Mutations in a nanobody against a bacterial type 1 fimbrial protein

The surface this nanobody covers on its target, a bacterial type 1 fimbrial protein, is made of strands and their adjoining loops. It is rich in acidic side chains, with some hydrophobic and basic ones among them. All structures and binding effects described here are inferred by computation, and none has been observed in an experiment.

Target sequence: MIKKTLAMILIAGSMFAFAGDGETMDVKGEIVDMSCYVSHGARGEKHAKCAMGCAKKGLPIGVLTESGDLYLIIENHDNADAYAAAKEKAASTVTVQGTVFEKNGMKAIQVAAIIE

Starting nanobody sequence: QVQLQESGGGLVQAGGSLRLSCAASGGAISSYTMGWFRQAPGKEREFVAASSRAGDVTYYADSVRGRFTISRDNAKNTVYLEMNSLKPEDTAVYYCAASRSKDLRSFKSEGYNFWGQGTQVTVSS

Computed backbone of the complex, before any changes:
């Protein structure tokens, strides 16, 4: 509890220096393993073990919306607990709350919280 | 072009709840980013909430996050704003708006192409 509170304070301090960064958005979708999804279209319950295993190994994860948009989930080093929570939800449909970025056609969300 | 009509406004006590609806005609809301704005007397119109075309991405002004929920039903061509834990500061005329832009961060009123006539929400203490 106290360690998580201190981490949140550090994240808040970093957000004070936040100028011109993206807005916090709520992105609903399935947490996928980026490697398996991008290369093989692997998603959903049929591939849950693969997604969970790849996330556990530290491979990149994303949130795939029902509309077909894909957001790379990126870690905020000041809030590692949020990224760990996202990894634990591989193959699940959740709402990822965080700051959204887009560069060169790649969408990303720096995760702040996971809401079921 | 799409026409928007808000409903569901009224008088409510502080701490209460209210649900606004925005019915669209003349075009499908599935083609638009949909937003809610509000304007209190003597103030500029301010952003409240936005929903992506499919409804899977949403964005809220900090002042309403956690209390208000935007949703949409593309089959009924209707957008909703569910307002909970209302405060006197939420008193305003609420406007539904539609934008051709896919970018939800187009949260300024200039990014919205079509507007409803507004519905009054009054929160008494």
């Amino acid at each position: 509890m106290i360690k998580k509170t201190l981490a949140m304070i550090l994240i808040a301090g970093s957000m004070f220096a936040f100028a011109g960064d993206g807005e916090t958005m709520d992105v609903k979708g399935e947490i996928v393993d980026m490697s398996c999804y991008v290369s093989h279209g692997a998603r959903g319950e049929k591939h849950a073990k693969c997604a969970m295993g790849c996330a556990k190994k530290g491979l990149p994860i994303g949130v795939l919306t029902e509309s077909g948009d894909l957001y790379l989930i990126i870690e905020n080093h000041d809030n590692a607990d949020a990224y760990a929570a996202a990894k634990e939800k591989a193959a699940s449909t959740v709402t990822v709350q965080g700051t959204v970025f887009e560069k060169n056609g790649m969408k990303a969300i720096q995760v702040a919280a996971i809401i079921e | 072009q799409v026409q928007l009509q808000e409903s569901g406004g009224g008088l409510v006590q502080a701490g209460g709840s209210l649900r606004l609806s925005c019915a669209a005609s003349g075009g499908a809301i599935s083609s638009y980013t949909m937003g809610w704005f509000r304007q209190a007397p003597g103030k500029e119109r301010e952003f409240v909430a936005a929903s992506s075309r499919a409804g899977d991405v949403t964005y809220y002004a900090d002042s309403v996050r956690g209390r208000f929920t935007i949703s949409r039903d593309n089959a009924k061509n209707t957008v909703y704003l569910e307002m909970n834990s209302l405060k006197p500061e939420d008193t305003a005329v609420y406007y539904c708006a539609a934008s051709r832009s896919k970018d939800l961060r187009s949260f300024k009123s200039e990014g919205y192409n079509f507007w409803g006539q507004g519905t009054q929400v009054t929160v008494s203490s």

Residues are numbered sequentially along each chain, with no antibody numbering scheme. In the starting model, the binder's CDR2 runs alongside the target strand from Glu23 to Lys28 and pairs with its backbone. The binder's CDR3 rests on target Glu23 and Met25, and its framework residue Arg65 forms a salt bridge with target Asp26. Each mutant is compared with the parent sequence, meaning the best design up to that point.

The first mutant has alanine in place of Asp56 in CDR2 and isoleucine in place of Leu104 in CDR3. It is predicted to be strongly affinity-reducing. In the parent, Asp56 pairs its backbone with target Lys28 and hydrogen bonds to target Thr65 and Ser67, while Leu104 lies against target Met25. The mutant cannot be placed on the target with confidence. Alanine has no polar side chain to offer the threonine and serine, which may explain the loss, though this mutant alone cannot separate the two mutations.

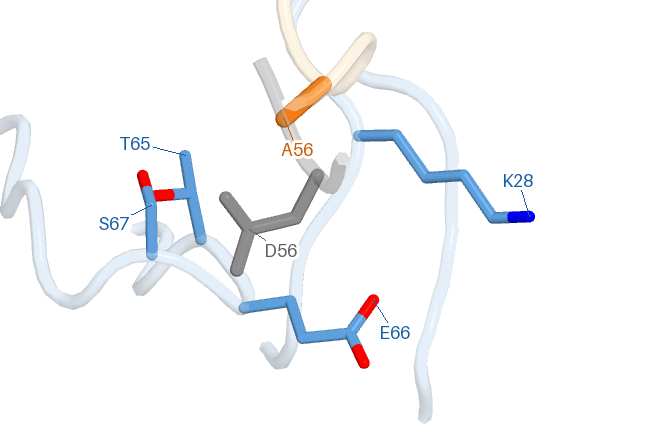
Alanine in place of binder Asp56 near target Lys28, Thr65 and Ser67, with the old side chain gray, the new one orange and target residues blue. The close-ups each come from a single predicted structure, whose polar contacts are dashed; the description keeps to bonds found in a majority of the models.

With leucine in place of Thr58 in CDR2 and arginine in place of Phe107 in CDR3, the nanobody is predicted to bind better. Position 58 keeps its backbone hydrogen bond to target Asp26. Phe107 only rested against target Glu23, whereas arginine forms a salt bridge with it, and binder Arg105 gains another with target Glu102. Positive charge seems to suit this acidic patch, although the leucine may also contribute. This mutant becomes the parent sequence.

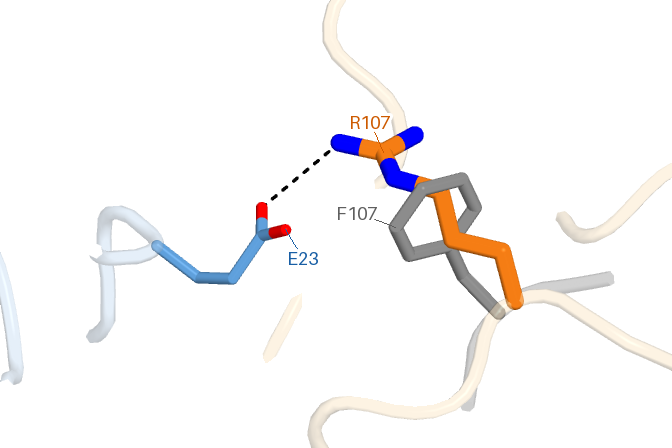
Arginine in place of binder Phe107, shown with target Glu23.

With arginine in place of Leu104 and tyrosine in place of Arg105, both in CDR3, the expected binding is weaker. Leucine covered target Met25, but the arginine finds no stable partner. Tyr105 only grazes target Ala19, giving up the old arginine's salt bridge to target Glu102 and its packing on Glu23 and Met25. Binder Tyr59 also loses hold of target Glu23. The placement of a positive charge appears to matter, since moving it back one residue preserves none of its contacts.

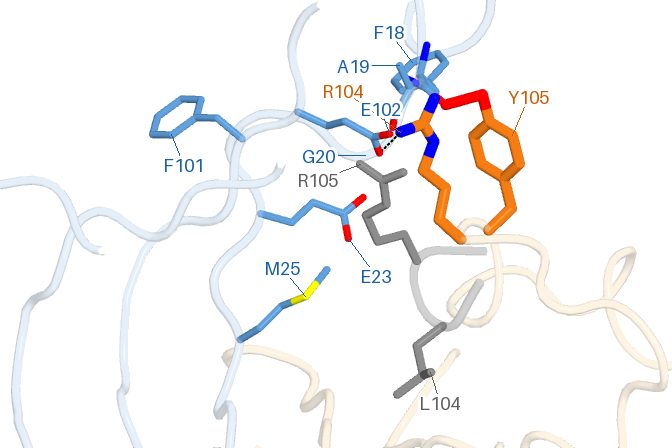
Arginine in place of binder Leu104 and tyrosine in place of Arg105, with target Ala19, Glu23, Met25 and Glu102.

A mutant with valine in place of Leu58 and threonine in place of Arg105 falls far below the parent sequence in predicted binding. No reliable bound arrangement emerges. Threonine is too short and lacks the charge to reproduce the arginine's bridge to target Glu102, a likely cost. Valine could in principle keep the backbone bond to target Asp26, but its effect is unknown.

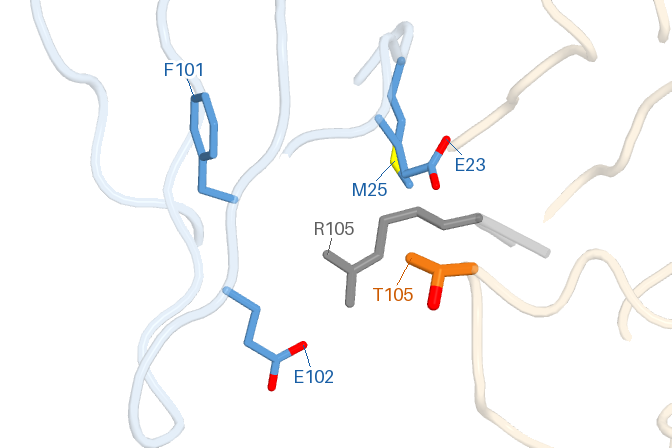
Threonine in place of binder Arg105, with target Glu23, Met25 and Glu102.

Methionine in place of Tyr59 in CDR2, together with isoleucine in place of Leu104, is computed to enhance affinity. Methionine gives up the tyrosine's hydrogen bond to target Glu23 but still packs against Glu23 and Met25, and isoleucine keeps the contact with Met25. Binder Arg105 and Arg107 now also pack against their respective partners, target Glu102 and Glu23, while binder Asp56 loses a bond to the backbone of target Glu66. A flexible methionine may let the neighbouring side chains settle more closely. Both mutations join the parent sequence. Isoleucine is evidently tolerated here, which points to Ala56 as the trouble in the first mutant.

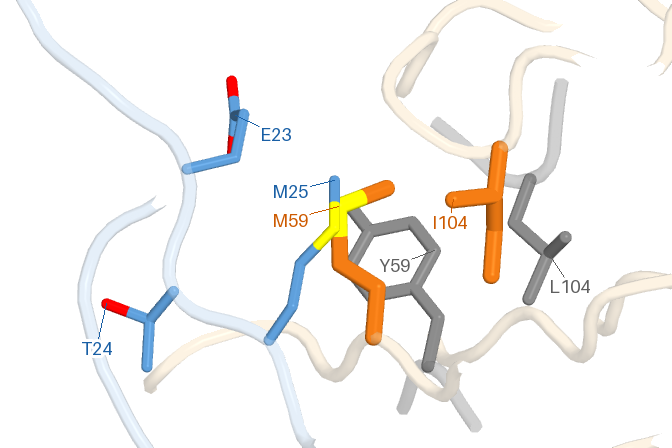
Methionine in place of binder Tyr59 and isoleucine in place of Leu104, with target Glu23, Thr24 and Met25.

The mutant with asparagine in place of Asp56 and tyrosine in place of Met59 is predicted to bind much worse. Asparagine keeps the pairing with target Lys28 and the contacts with Thr65 and the Ser67 side chain, but loses the bond to the Ser67 backbone. Tyrosine regains its hydrogen bond to target Glu23, while binder Arg105 and Arg107 lose their added packing. These are modest changes for so large a drop, and they explain it only in part.

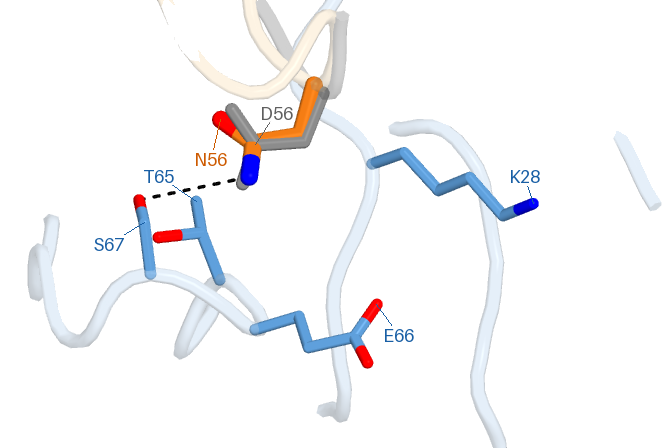
Asparagine in place of binder Asp56, with target Lys28, Thr65, Glu66 and Ser67.

With threonine in place of Leu58 and tyrosine in place of Met59, both starting residues restored, the nanobody is expected to bind less well. The backbone bond to target Asp26 survives, and tyrosine hydrogen bonds to target Glu23 and touches Thr24 and Met25. However, the binder shifts on the target, and the same two arginines again lose packing. The tyrosine's extra hydrogen bond does not appear to make up for this.

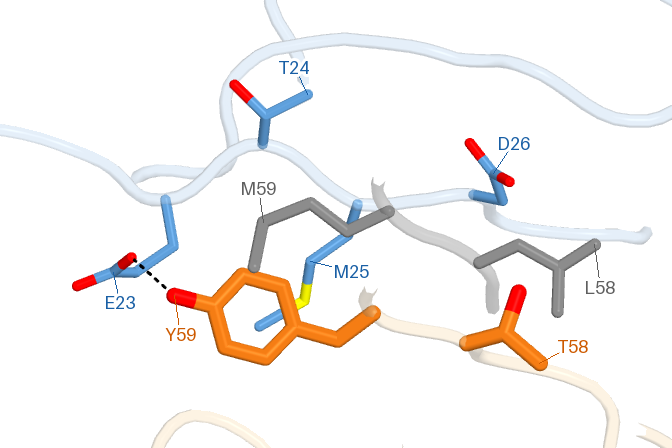
Threonine in place of binder Leu58 and tyrosine in place of Met59, with target residues Glu23 through Asp26.

The mutant carrying asparagine in place of Asp56 and leucine in place of Ile104 underperforms the parent sequence in predicted binding. Leucine touches target Met25 as isoleucine does, and asparagine again lacks the bond to the backbone of target Ser67. A charged carboxylate is generally a stronger hydrogen bond acceptor than an amide, so aspartate may hold this loop better. A cost from the leucine cannot be excluded.

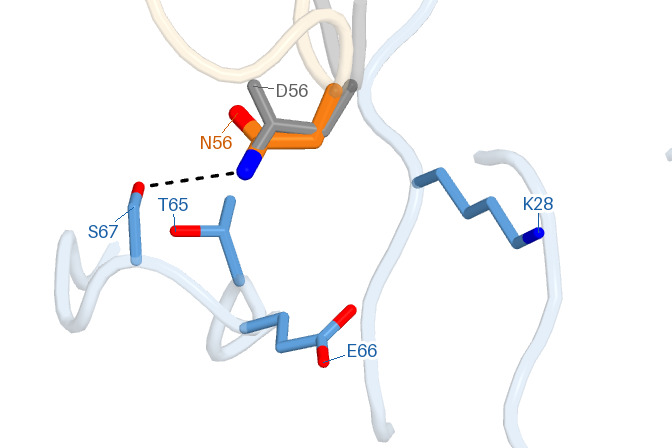
Asparagine in place of binder Asp56, shown beside target Lys28, Thr65 and Ser67.

Aspartate in place of Val57 and phenylalanine in place of Leu58, both in CDR2, are predicted to reduce affinity sharply. The model no longer settles on a trustworthy complex. In the parent, Val57 sits against target Met25 and Val27, and putting a carboxylate on that hydrophobic patch would probably cost it water without supplying a partner. The bulky phenylalanine might also disturb the backbone pairing with target Asp26.

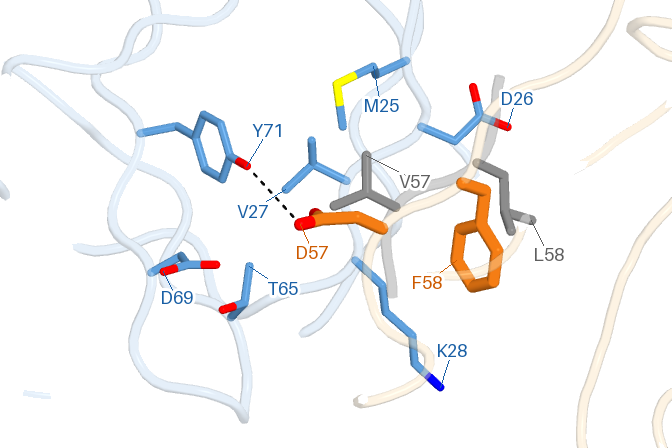
Aspartate in place of binder Val57 and phenylalanine in place of Leu58, with target Met25, Asp26, Val27 and Tyr71.

The mutant with tyrosine in place of Arg105 and glutamine in place of Arg107 binds worse in the prediction. Tyrosine stays against target Met25 but loses Glu102, and glutamine packs on target Glu23 with a neutral hydrogen bond where there was a salt bridge. Much of the contact survives while both charge pairs disappear, which suggests that the charges themselves are useful.

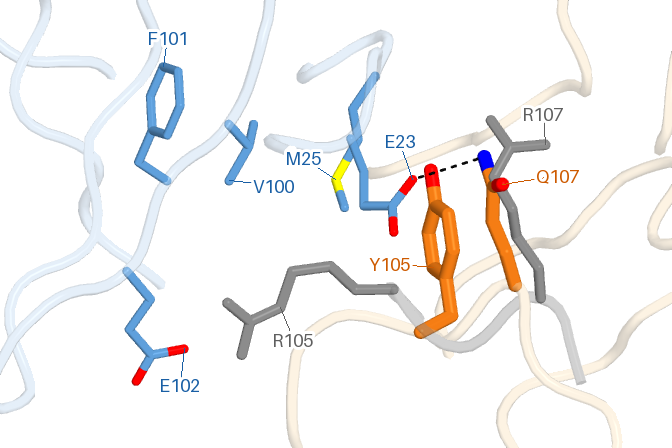
Tyrosine in place of binder Arg105 and glutamine in place of Arg107, with target Glu23, Met25 and Glu102.

With alanine in place of Thr33 in CDR1 and tyrosine in place of Met59, binding is expected to weaken. Neither residue at position 33 makes lasting contact with the target. Tyrosine packs on target Glu23 and Met25, but binder Ile104 loses its contact with Met25. Each return to tyrosine has cost CDR3 some packing, which hints that the ring crowds this region, although it has always come with a second mutation.

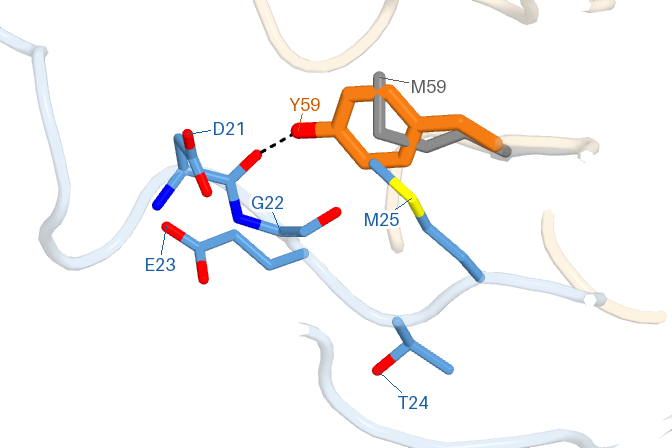
Tyrosine in place of binder Met59, with target Glu23, Thr24 and Met25.

A mutant with proline in place of Ala54 and serine in place of Asp56, both in CDR2, trails the parent sequence in modelled binding. Proline packs against target Ser67, which alanine scarcely reached. Serine keeps the backbone pairing with target Lys28 and the packing on Thr65, but loses the hydrogen bonds to Ser67. The added packing seems a poor exchange for those bonds, and proline may also constrain the loop.

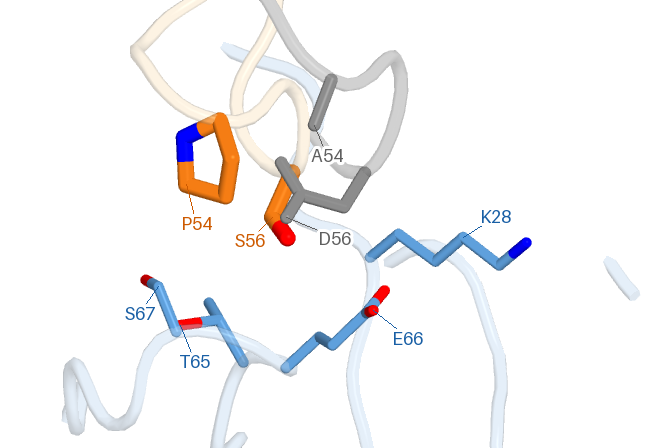
Proline in place of binder Ala54 and serine in place of Asp56, with target Lys28, Thr65 and Ser67.

Aspartate in place of Met59 and leucine in place of Arg105 are computed to be strongly affinity-reducing. The binding position becomes too uncertain to read contacts from. Aspartate would replace the packing on target Met25 with a negative charge beside target Glu23, and leucine cannot form a salt bridge with target Glu102. Both mutations probably worsen the match to this acidic surface.

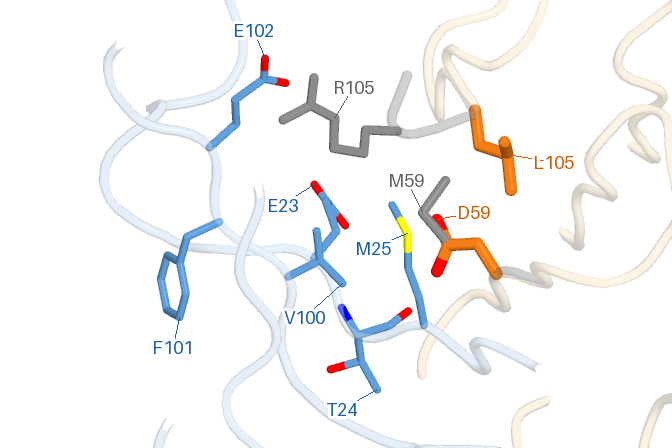
Aspartate in place of binder Met59 and leucine in place of Arg105, laid onto the parent's pose, with target Glu23, Met25 and Glu102.

The mutant with glutamine in place of Asp56 and alanine in place of Leu58 is predicted to bind far worse. Glutamine keeps the aspartate's contacts and adds hydrogen bonds to target Thr65 and Glu66, and alanine keeps the backbone bond to target Asp26. The only visible loss is the packing of binder Arg105 on target Glu102. The contacts do not explain this result, and they show that a richer hydrogen bond network need not mean a better design.

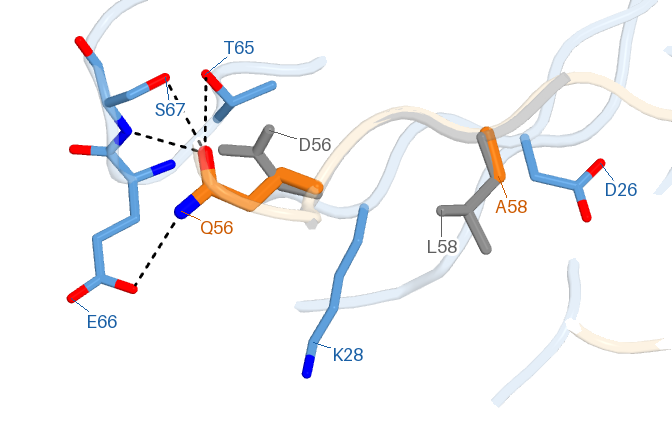
Glutamine in place of binder Asp56 and alanine in place of Leu58, with target Asp26, Lys28, Thr65, Glu66 and Ser67.

With aspartate in place of Ser52 in CDR2 and glutamate in place of Asp103 in CDR3, the nanobody is expected to bind better. The longer glutamate forms a salt bridge with target Lys107 that aspartate did not make. Binder Arg105 gains a backbone hydrogen bond with target Ala19, though it stops packing on Met25 and Glu102. There are apparent costs. Asp52 lies near target Asp69, where serine had no stable contact, Glu103 lies near Asp69 as well as Glu102, and binder Asp56 approaches target Glu66. The new bonds may outweigh these repulsions, but neither mutation is tested alone. Both are carried into the parent sequence.

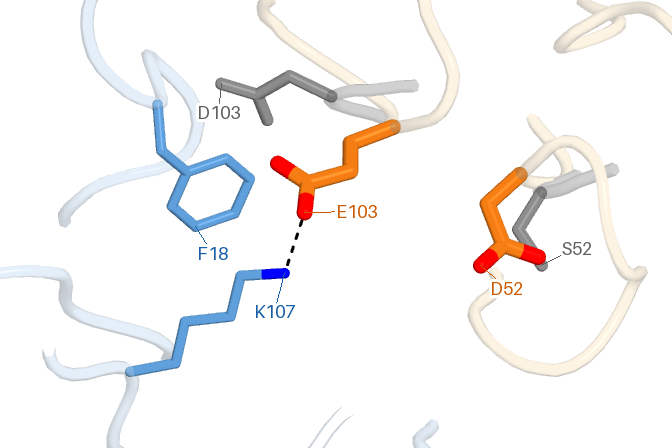
Aspartate in place of binder Ser52 and glutamate in place of Asp103, with the old binder laid onto the new pose and target Phe18 and Lys107 drawn.

The mutant with arginine in place of Lys102 and proline in place of Glu103, both in CDR3, underperforms the parent sequence in predicted binding. The lysine's salt bridge to target Asp69 and the glutamate's to target Lys107 both vanish, and neither new residue holds a stable contact. The binder shifts, and its Arg65 and Arg105 lose their bonds to the backbone of target Thr24 and Ala19. Since arginine retains the positive charge, a change in loop shape caused by proline is a plausible cause.

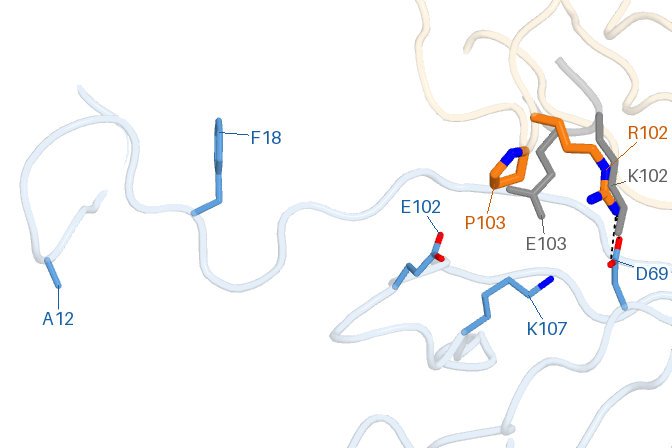
Arginine in place of binder Lys102 and proline in place of Glu103, with target Asp69, Glu102 and Lys107.

The best design overall differs from the start by Asp52, Leu58, Met59, Glu103, Ile104 and Arg107. Its predicted binding is far better than that of the starting nanobody, and its modelled interface is of moderate confidence.

Final nanobody sequence: QVQLQESGGGLVQAGGSLRLSCAASGGAISSYTMGWFRQAPGKEREFVAASDRAGDVLMYADSVRGRFTISRDNAKNTVYLEMNSLKPEDTAVYYCAASRSKEIRSRKSEGYNFWGQGTQVTVSS

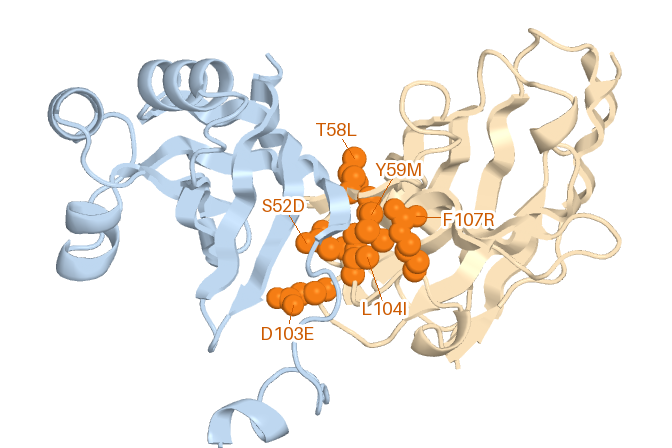
The whole final complex, with the target pale blue, the binder pale orange and the side chains that differ from the start as orange spheres.

For this target, the predictions favor a CDR2 that pairs with the strand, through binder position 56 at target Lys28 and position 58 at target Asp26, supported by framework Arg65. They favor aspartate at 56 for the loop around target Ser67, as every mutant replacing it fares worse. Leucine is the best-supported residue at 58, although its contact is through the backbone. Target Met25 is best covered by hydrophobic side chains: binder Val57, which also reaches target Val27 and Tyr71, Met59 and Ile104.

Around that patch, the predictions favor matched charges, with binder Arg107 at target Glu23, binder Lys102 at target Asp69 and binder Glu103 at target Lys107. Arginine is also preferred at 105, although its only steady contact in the final model is a backbone bond to target Ala19. The case for Asp52 remains uncertain. The predictions argue against aspartate at 57 or 59, arginine at 104, a return to tyrosine at 59, proline at 103 and the removal of CDR3's positive charges. Because every mutation comes with a partner, these preferences are firmest where several mutants agree.